Mutational analysis of a minibinder against a probable transcription regulator

The target was a probable transcription regulator protein from Betaproteobacteria, with the sequence: MDRLTSLRVFQTIGETGSFSAAAERLGLSAAMASKHVHALEQQLGTRLFQRTTRRVSLTEAGQDYARRIALVLAQLEEADAAAMQQSVDIRGRVRLSAPISFGMRVLGGWLAGLAARYPQLEVELELSDRQVDLIDEGFDLALRITTTPLADGIVARPLARFDLLLCASPAYLEQAGTPQVPADLSQHACLRYSLYPQGTDWRLRLADGSECRVPVSGPLTANNGDVLVQAACTGMGIIYQPRFLVETHLQQGTLRLLFDSLPVRQAEVYAVYPARRHLPARVRVLVEHLRERLAGDCAGTVAQV

The starting design was a 73-residue helical minibinder: MKTLAERMREKLREYEGKVTEDERENFDIFKELIRMYEAEGYTEESEKEIRSLLERYGEDFPEMYEFLKKATN

Predicted structure:
């Protein structure tokens, strides 16, 4: 039984909730789709689906396997598409949306070499911290940063991870004291990012791995991290910002890391694009270029996914 | 002498009138599988596969399983 076909059958049944619908989509009989899933379950020694209702549903093991296999199959599709691209002339415009500070601090370096590699490819970059509507605003691709899983049904490719770090200047800490536990943050001037979906609560990980939520307040709320970093450097308060924004300041000593004994939370960067059967070649090569540059340019500031 | 696939086809026909709405899709799929194995003819591998599939279906449909497993005697 072909393992790759069995994985695609598994994925499609998970998406449709029906063996018959998945079989039709893949050009197989429902019997063959069932045979593929059975063989896969036998190879793994576990059930992936339940059939006790009119719709097929995933078991707990099946849900975990589905998330993992989606990444594997996406990488295989990317590899196949890259091989096919070597015979196709890449040209045209890609409109890309990205967060402002990420674009300023990270993307310029990642776009390096693109013009030499694809001389007929034009990238139009628009920086914005709001979530753009890809279809209504005519974007081919957006980069989005999140600490929470993306919603089901969104087409998204993981690109990188980076740490979220709590920092303050030595001058602030001399005057206000150093917070010793996360709860102390409620007694400090905290400079907040206004577009943060959790509102006024900062979420930290404790030593045991559990999550702690601290309500915070302070003299500045802004919709951009660069302004918050500048304000923190003047001694205005504590910030909770990506490593790529604060790393130079930590190295220079203008900011100090807080809670350095606690596990850090990470944010993920995704390439997000409209749901389509086939991603345009020019978009696909740009996404792959960004992934390659991220792996090559990471000196501990952004992690490969 | 009848193969397991032939005996299973006969048991499936006998169970048809008892199929619930929740069982319908999986029953029809299993019928098609048995028809395919019957067309291939007897092999030791096909009988092993039929038994394995029946056990798997039985995890979700125990009443159907208890009826159909009589073909495996």
């Amino acid at each position: 039984m072909d393992r790759l076909t069995s994985l695609r059958v598994f994925q499609t049944i998970g998406e449709t909730g029906s063996f018959s619908a998945a079989a039709e989509r893949l050009g197989l009989s429902a019997a063959m789709a069932s045979k593929h899933v059975h063989a896969l379950e036998q190879q793994l020694g576990t059930r992936l689906f339940q059939r006790t209702t009119r719709r097929v549903s995933l078991t707990e093991a099946g849900q975990d396997y589905a998330r993992r296999i989606a990444l594997v199959l996406a990488q295989l599709e990317e590899a196949d598409a890259a091989a096919m691209q070597q015979s196709v002339d890449i040209r045209g415009r890609v409109r890309l949306s990205a967060p402002i500070s990420f674009g300023m601090r990270v993307l310029g370096g990642w776009l390096a070499g693109l013009a030499a590699r694809y001389p007929q490819l034009e990238v139009e970059l628009e920086l914005s911290d709001r979530q753009v509507d890809l279809i209504d605003e005519g974007f081919d691709l957006a980069l989005r940063i999140t600490t929470t899983p993306l919603a089901d049904g969104i087409v998204a490719r993981p690109l990188a991870r980076f740490d979220l770090l709590l920092c303050a200047s030595p001058a602030y800490l001399e005057q206000a004291g150093t917070p010793q536990v996360p709860a102390d943050l409620s007694q400090h001037a905290c400079l907040r990012y206004s577009l943060y979906p959790q509102g006024t609560d900062w979420r930290l990980r404790l030593a045991d791995g559990s999550e702690c939520r601290v309500p915070v307040s302070g003299p500045l709320t802004a919709n951009n991290g660069d302004v918050l970093v500048q304000a923190a450097c003047t001694g205005m308060g504590i910030i909770y910002q990506p490593r790529f924004l604060v790393e130079t300041h930590l190295q220079q000593g203008t900011l100090r890391l807080l809670f350095d004994s606690l596990p850090v939370r990470q944010a993920e960067v995704y390439a997000v694009y409209p749901a389509r059967r086939h991603l345009p070649a020019r978009v696909r090569v740009l996404v792959e270029h960004l992934r390659e540059r991220l792996a090559g340019d990471c000196a501990g500031t952004v992690a490969q996914v | 002498m009848k193969t397991l696939a032939e005996r299973m086809r006969e048991k499936l026909r006998e169970y048809e009138g008892k199929v619930t709405e929740d069982e319908r899709e999986n029953f029809d799929i299993f019928k098609e599988l048995i028809r395919m194995y019957e067309a291939e003819g007897y092999t030791e591998e096909s009988e092993k596969e039929i038994r394995s599939l029946l056990e798997r279906y039985g995890e979700d449909f125990p009443e159907m399983y208890e009826f159909l497993k009589k073909a495996t005697n």

The site lay across the target's helices and neighboring strands. It offered nonpolar surface at target F19, A30, A31 and M32, alongside H38, the acidic E41 and the basic K35, R47, R51 and R54. Helix 2 of the starting binder covered the nonpolar patch, while helix 3 ran past target K35 and H38 toward R47 and R51. Every structure and every effect on binding described here came from computational prediction, and none was measured. Below, residues belong to the binder unless identified as the target's.

1. The first mutant introduced E21S and I29V into helix 2 of the starting design. E21 had formed a salt bridge with target R54, and I29 had rested against target F19 and A30. The variant was predicted to bind worse, and the starting design remained the current lead. The mutant could not be placed reliably on the target, so its contacts were unknown. Either the loss of charge or the shorter nonpolar side chain could have been responsible.

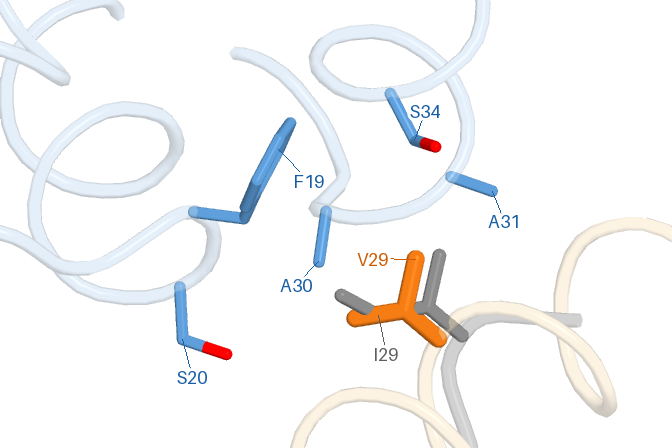
I29V is shown near target F19, A30 and A31, with the old side chain in gray, the new one in orange and target residues in blue. Here and below, any dashes link polar atoms that lie close in one sampled model; the text goes by what most predictions agree on, which may be fewer bonds.

2. E25I, E32W and L53M were made together. In helix 2, E25 had hydrogen-bonded to target S18 and S20 and to the backbone of target F19 and S20, and E32 had touched target A31. In helix 3, L53 had lain against target H38. With these mutations applied, predicted binding was greatly reduced, and they were discarded. No dependable pose emerged. Isoleucine cannot make glutamate's side-chain hydrogen bonds, which made E25I a plausible cause, although its effect was not isolated.

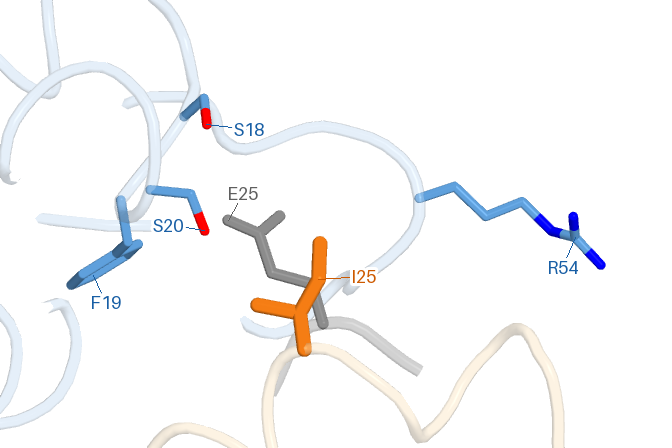
E25I is shown with target S18, F19, S20 and R54.

3. L53F and Y57H altered helix 3, where L53 had contacted target H38 and Y57 had hydrogen-bonded to target S34 and R51. In the model, the variant performed about on par with the current lead, which was retained. F53 only grazed target S34 and H38, H57 had no persistent partner, and N26 stopped packing against target R51. Relief of a like-charge approach between R56 and target R51 may have offset these losses.

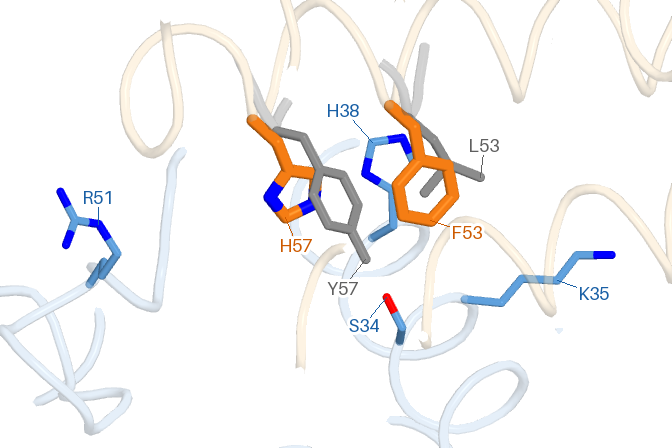
L53F and Y57H are shown with target S34, K35, H38 and R51.

4. D60M and F61I changed the end of helix 3 and the following loop. D60 had formed a salt bridge with target R47 and touched target R51 and T52, while F61 had leaned on target R51. Predicted affinity improved, and this mutant became the current lead. M60 lay against target R51 and T52, and its backbone hydrogen-bonded to target T53, whereas I61 made no lasting contact. D22 replaced E21 as the salt-bridge partner of target R54, Y37 and E40 engaged target K35, and N26 lost its packing on target R51. Methionine's flexible, nonpolar chain may have suited the aliphatic part of that arginine, but neither mutation could be credited alone.

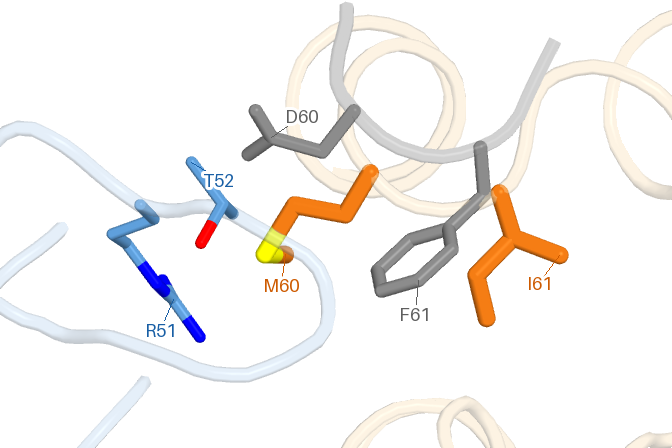
D60M and F61I are shown with target R51 and T52, with the old binder superimposed on the new pose.

5. N26T replaced a helix 2 asparagine that, in the current lead, had hydrogen-bonded to the backbone of target T52. The computed comparison came out worse for the mutant, and it was set aside. T26 had no consistent contact with the target. The short, branched threonine probably could not reach far enough to keep the bond or to supply packing in its place.

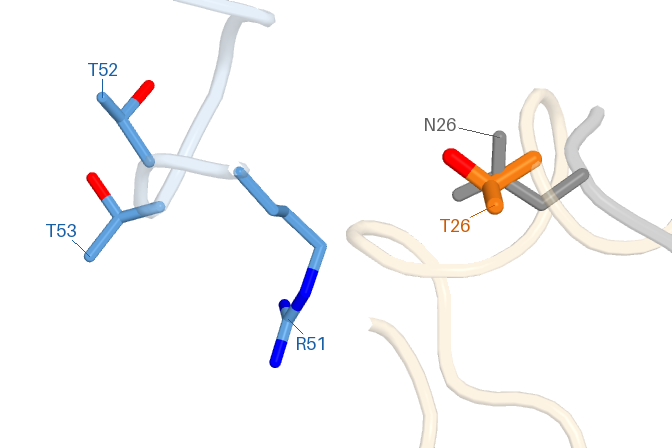
N26T is shown with target R51, T52 and T53.

6. K11L in helix 1 was combined with E49D and L53M in helix 3. K11 had made no regular target contact, E49 had brushed target H38, and L53 had packed against that histidine. The variant was expected to bind better, and all three mutations were carried forward. L11 stayed out of the interface and D49 remained marginal. M53 reached both target K35 and H38, while L33 lost contact with that lysine. The methionine's reach may have helped, but so might effects of the other mutations within the binder.

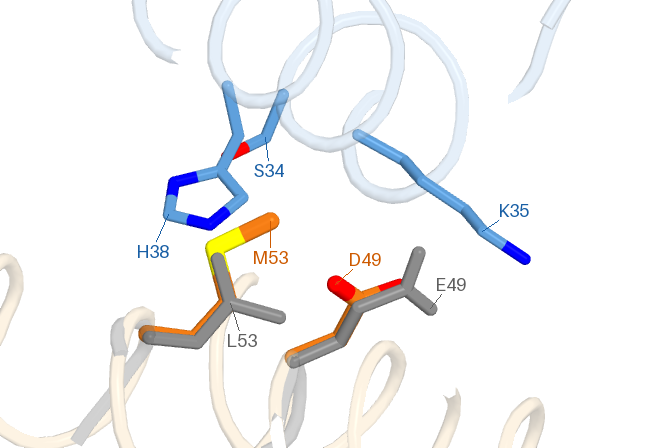
L53M and E49D are shown with target S34, K35 and H38.

7. V19A shortened a residue in the loop before helix 2 that had made no sustained contact with the target. With V19A applied, modelled binding fell sharply, and valine was kept. The mutant had no reliable bound pose, and interface contacts did not explain the loss. One possibility was that V19 supported the binder's own fold and held helix 2 in position.

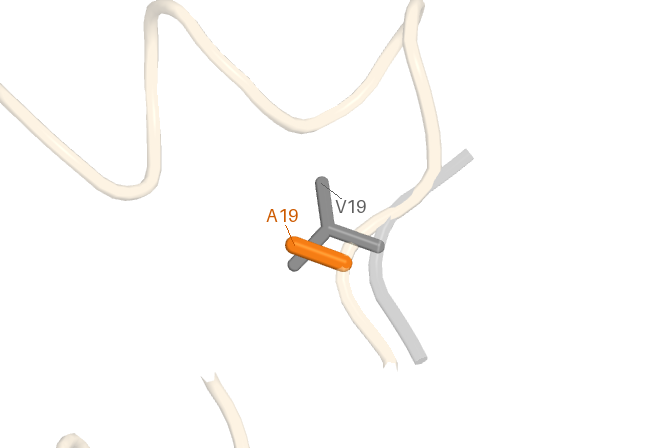
V19A is shown with no target residue near enough to be drawn.

8. N26F, Y37Q and M53Y spanned helices 2 and 3. N26 had hydrogen-bonded to target R51, Y37 had rested on target K35, and M53 had covered target K35 and H38. The variant performed worse than the current lead in the prediction and was dropped. The binder shifted: F26 met target F19 and V56, Q37 disengaged, and Y53 kept the methionine's partners. E25 gained bonds to the backbone of target F19 and S20, and I29 gained packing on target F19, but M36 left target M32 and E40 lost its salt bridge to target K35. Gains at one end of helix 2 seemed to have been outweighed by losses at the other.

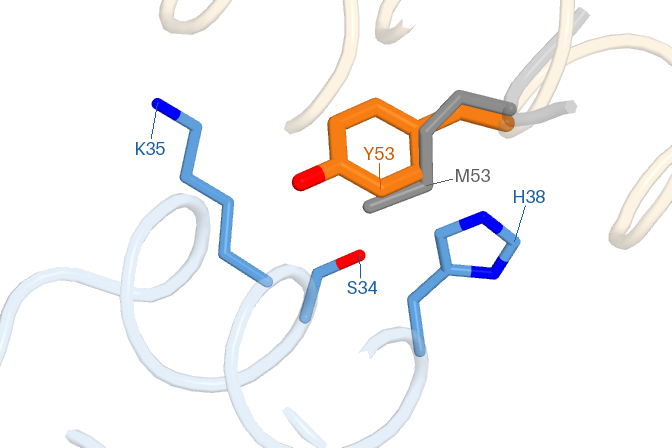
M53Y is shown with target S34, K35 and H38.

9. N26M was tested alone, again removing the asparagine that had hydrogen-bonded to target R51. Computed affinity for the target improved, making this mutant the current lead. M26 settled against target F19, and E25 gained packing on that residue and a hydrogen bond to its backbone. E21 regained its salt bridge to target R54, although the links from E40 to target K35 and from Y57 to target S34 were lost. Methionine apparently reached nonpolar surface that threonine could not. Phenylalanine had reached it too, but its accompanying mutations prevented a direct comparison.

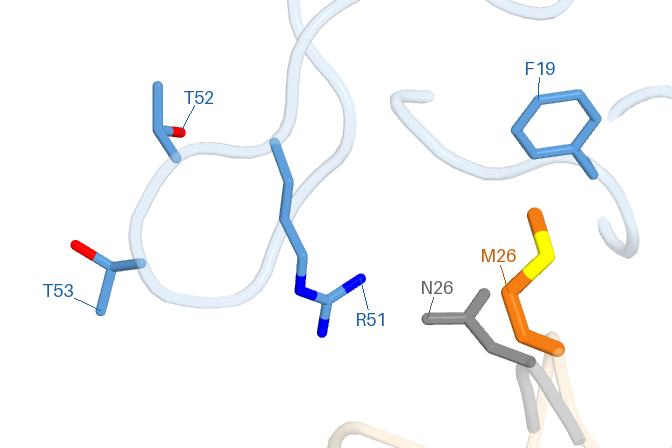
N26M is shown with target F19, R51, T52 and T53.

10. L33Y enlarged a helix 2 residue that had sat against target A31. Relative to the current lead, the predicted result was far worse, and leucine stayed. Y33 touched target A31 and K35, but E25 and M26 no longer packed against target F19, and Y37 lost target K35. The bulky ring probably disturbed the fit of the helix, costing its neighbors more than it added.

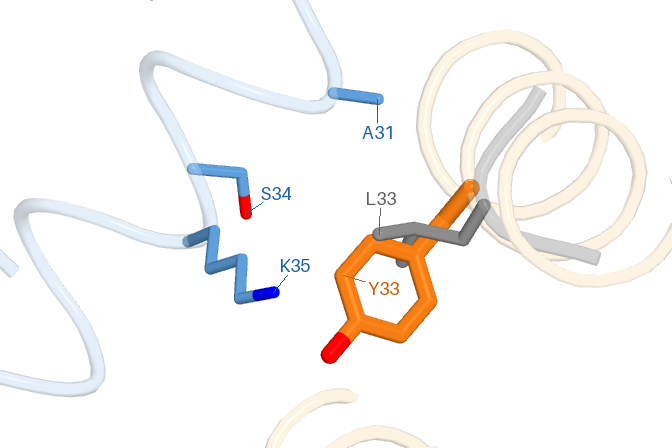
L33Y is shown with target A31, S34 and K35.

11. M60K replaced the methionine that had lain across target F49, Q50 and R51, with its backbone hydrogen-bonded to that arginine. The variant was predicted to bind much worse and was rejected. No trustworthy pose was obtained. Lysine resembles methionine in length and flexibility, so the likely problem was its positive charge, close to target R47 and R51.

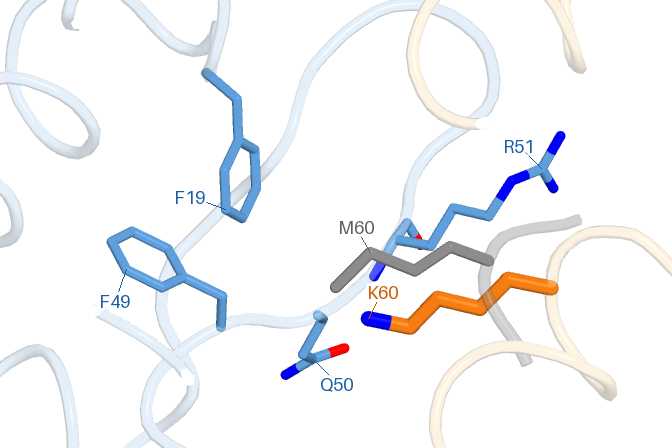
M60K is shown with target F19, F49, Q50 and R51.

12. I61Y placed an aromatic ring at a loop position where isoleucine had lacked a stable target partner. With I61Y applied, predicted binding was enhanced, and the mutation was adopted. Y61 lay against target R51, as the original phenylalanine had, and M60 gained contact with target V56. Aromatic rings pair well with arginine's flat, charged group, which may explain the advantage over isoleucine. Tyrosine and phenylalanine were not compared directly.

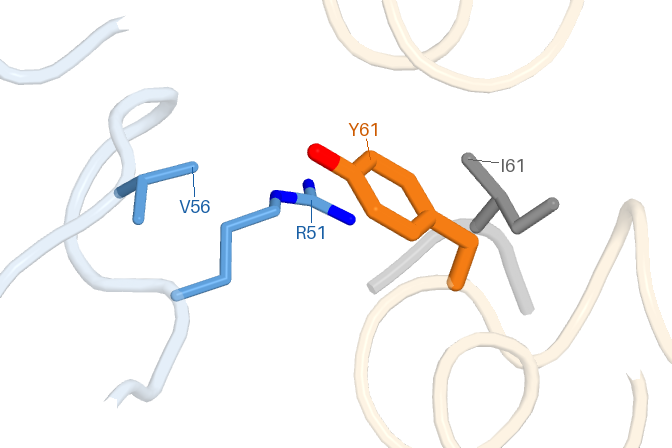
I61Y is shown with target R51 and V56.

13. F27V in helix 2 was combined with E47D and the reversion M53L in helix 3. Neither F27 nor E47 had consistently touched the target, whereas M53 had contacted target S34, K35 and H38. In the model, the variant performed better than the current lead and replaced it. V27 and D47 remained outside the interface, L53 met target K35 and H38, and Y57 lost its packing on target H38. These contacts did not account for the gain. The result did suggest that methionine was not essential at position 53.

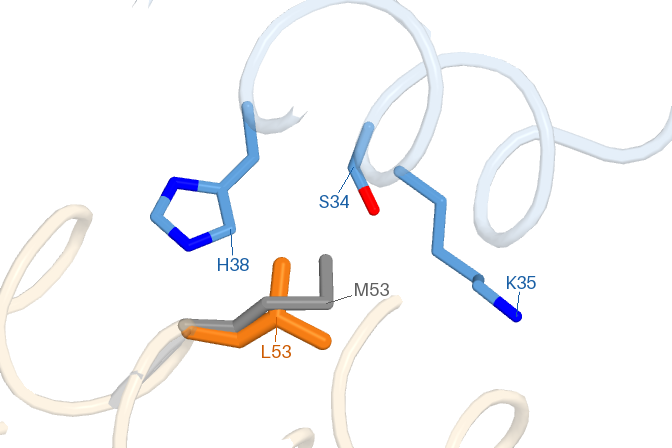
M53L is shown with target S34, K35 and H38.

14. R56W and M60D both lay in helix 3. R56 had formed a salt bridge with target E41, hydrogen-bonded to the backbone of target F49, and rested against target H38 and the like-charged R47. M60 had covered target Q50, R51 and V56. Predicted affinity was greatly reduced, and the current lead stood. W56 spread over target F19, S34, V37, H38, E41 and R51, with hydrogen bonds to target E41 and, through its own backbone, target R51. D60 formed salt bridges with target R47 and R51. However, D22 lost its salt bridge to target R51 and its packing on target R54, and E25 lost its packing on target F19. The new contacts apparently could not replace the arginine's charge pairing, the methionine's nonpolar fit, or both.

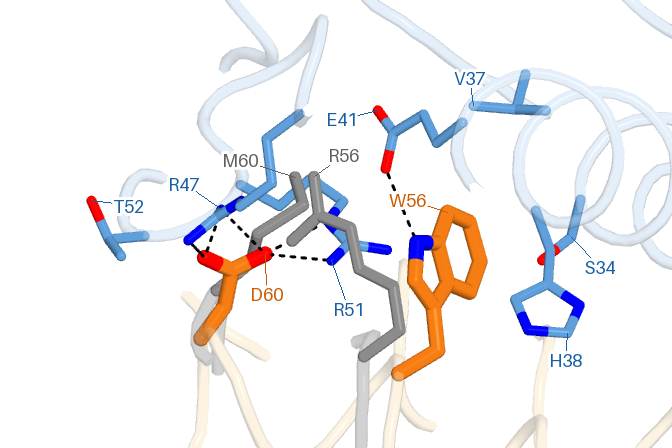
R56W and M60D are shown with target S34, V37, H38, E41, R47, R51 and T52.

The best design overall was mutant 13, which was predicted to bind far better than the start and had a confidently modelled interface. It differed from the start by K11L, N26M, F27V, E47D, E49D, D60M and F61Y, giving the sequence: MKTLAERMRELLREYEGKVTEDEREMVDIFKELIRMYEAEGYTEESDKDIRSLLERYGEMYPEMYEFLKKATN

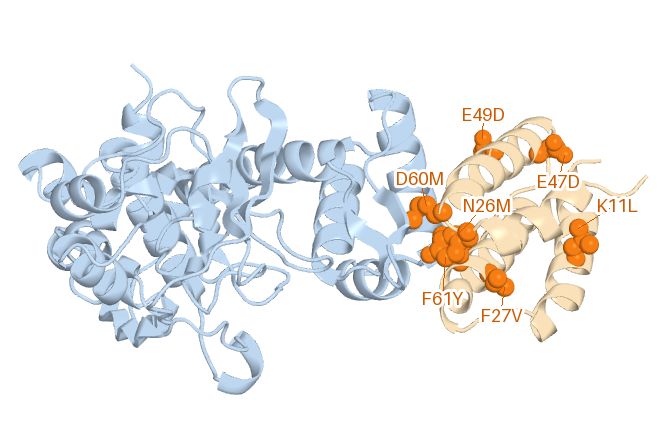
The final complex is shown with the target in pale blue, the binder in pale orange and side chains that differ from the start as orange spheres.

Along helix 2, the predictions favored acidic residues beside a closely fitted nonpolar face. D22 paired with target R51 and R54, and E25 hydrogen-bonded to the target segment from S18 to S20. A long, nonpolar side chain at position 26 joined I29 on target F19, while L33, M36 and Y37 together covered target A31, M32 and K35.

Along helix 3 and the following loop, the favored designs had leucine or methionine at 53 against target K35 and H38, arginine at 56 for target E41, and glutamate at 59 for target R47. Target R51 was best served by uncharged methionine at 60 and an aromatic ring at 61. Single mutations supported the choices at 26, 33, 60 and 61, whereas the other interface preferences rested on contacts or combined mutations.

The predictions argued against a short, branched residue at 26, a bulky ring at 33, a positive charge at 60, and trimming V19 even though it lay outside the interface. Combinations that removed E25 or R56 also fared very poorly, so both were best left in place.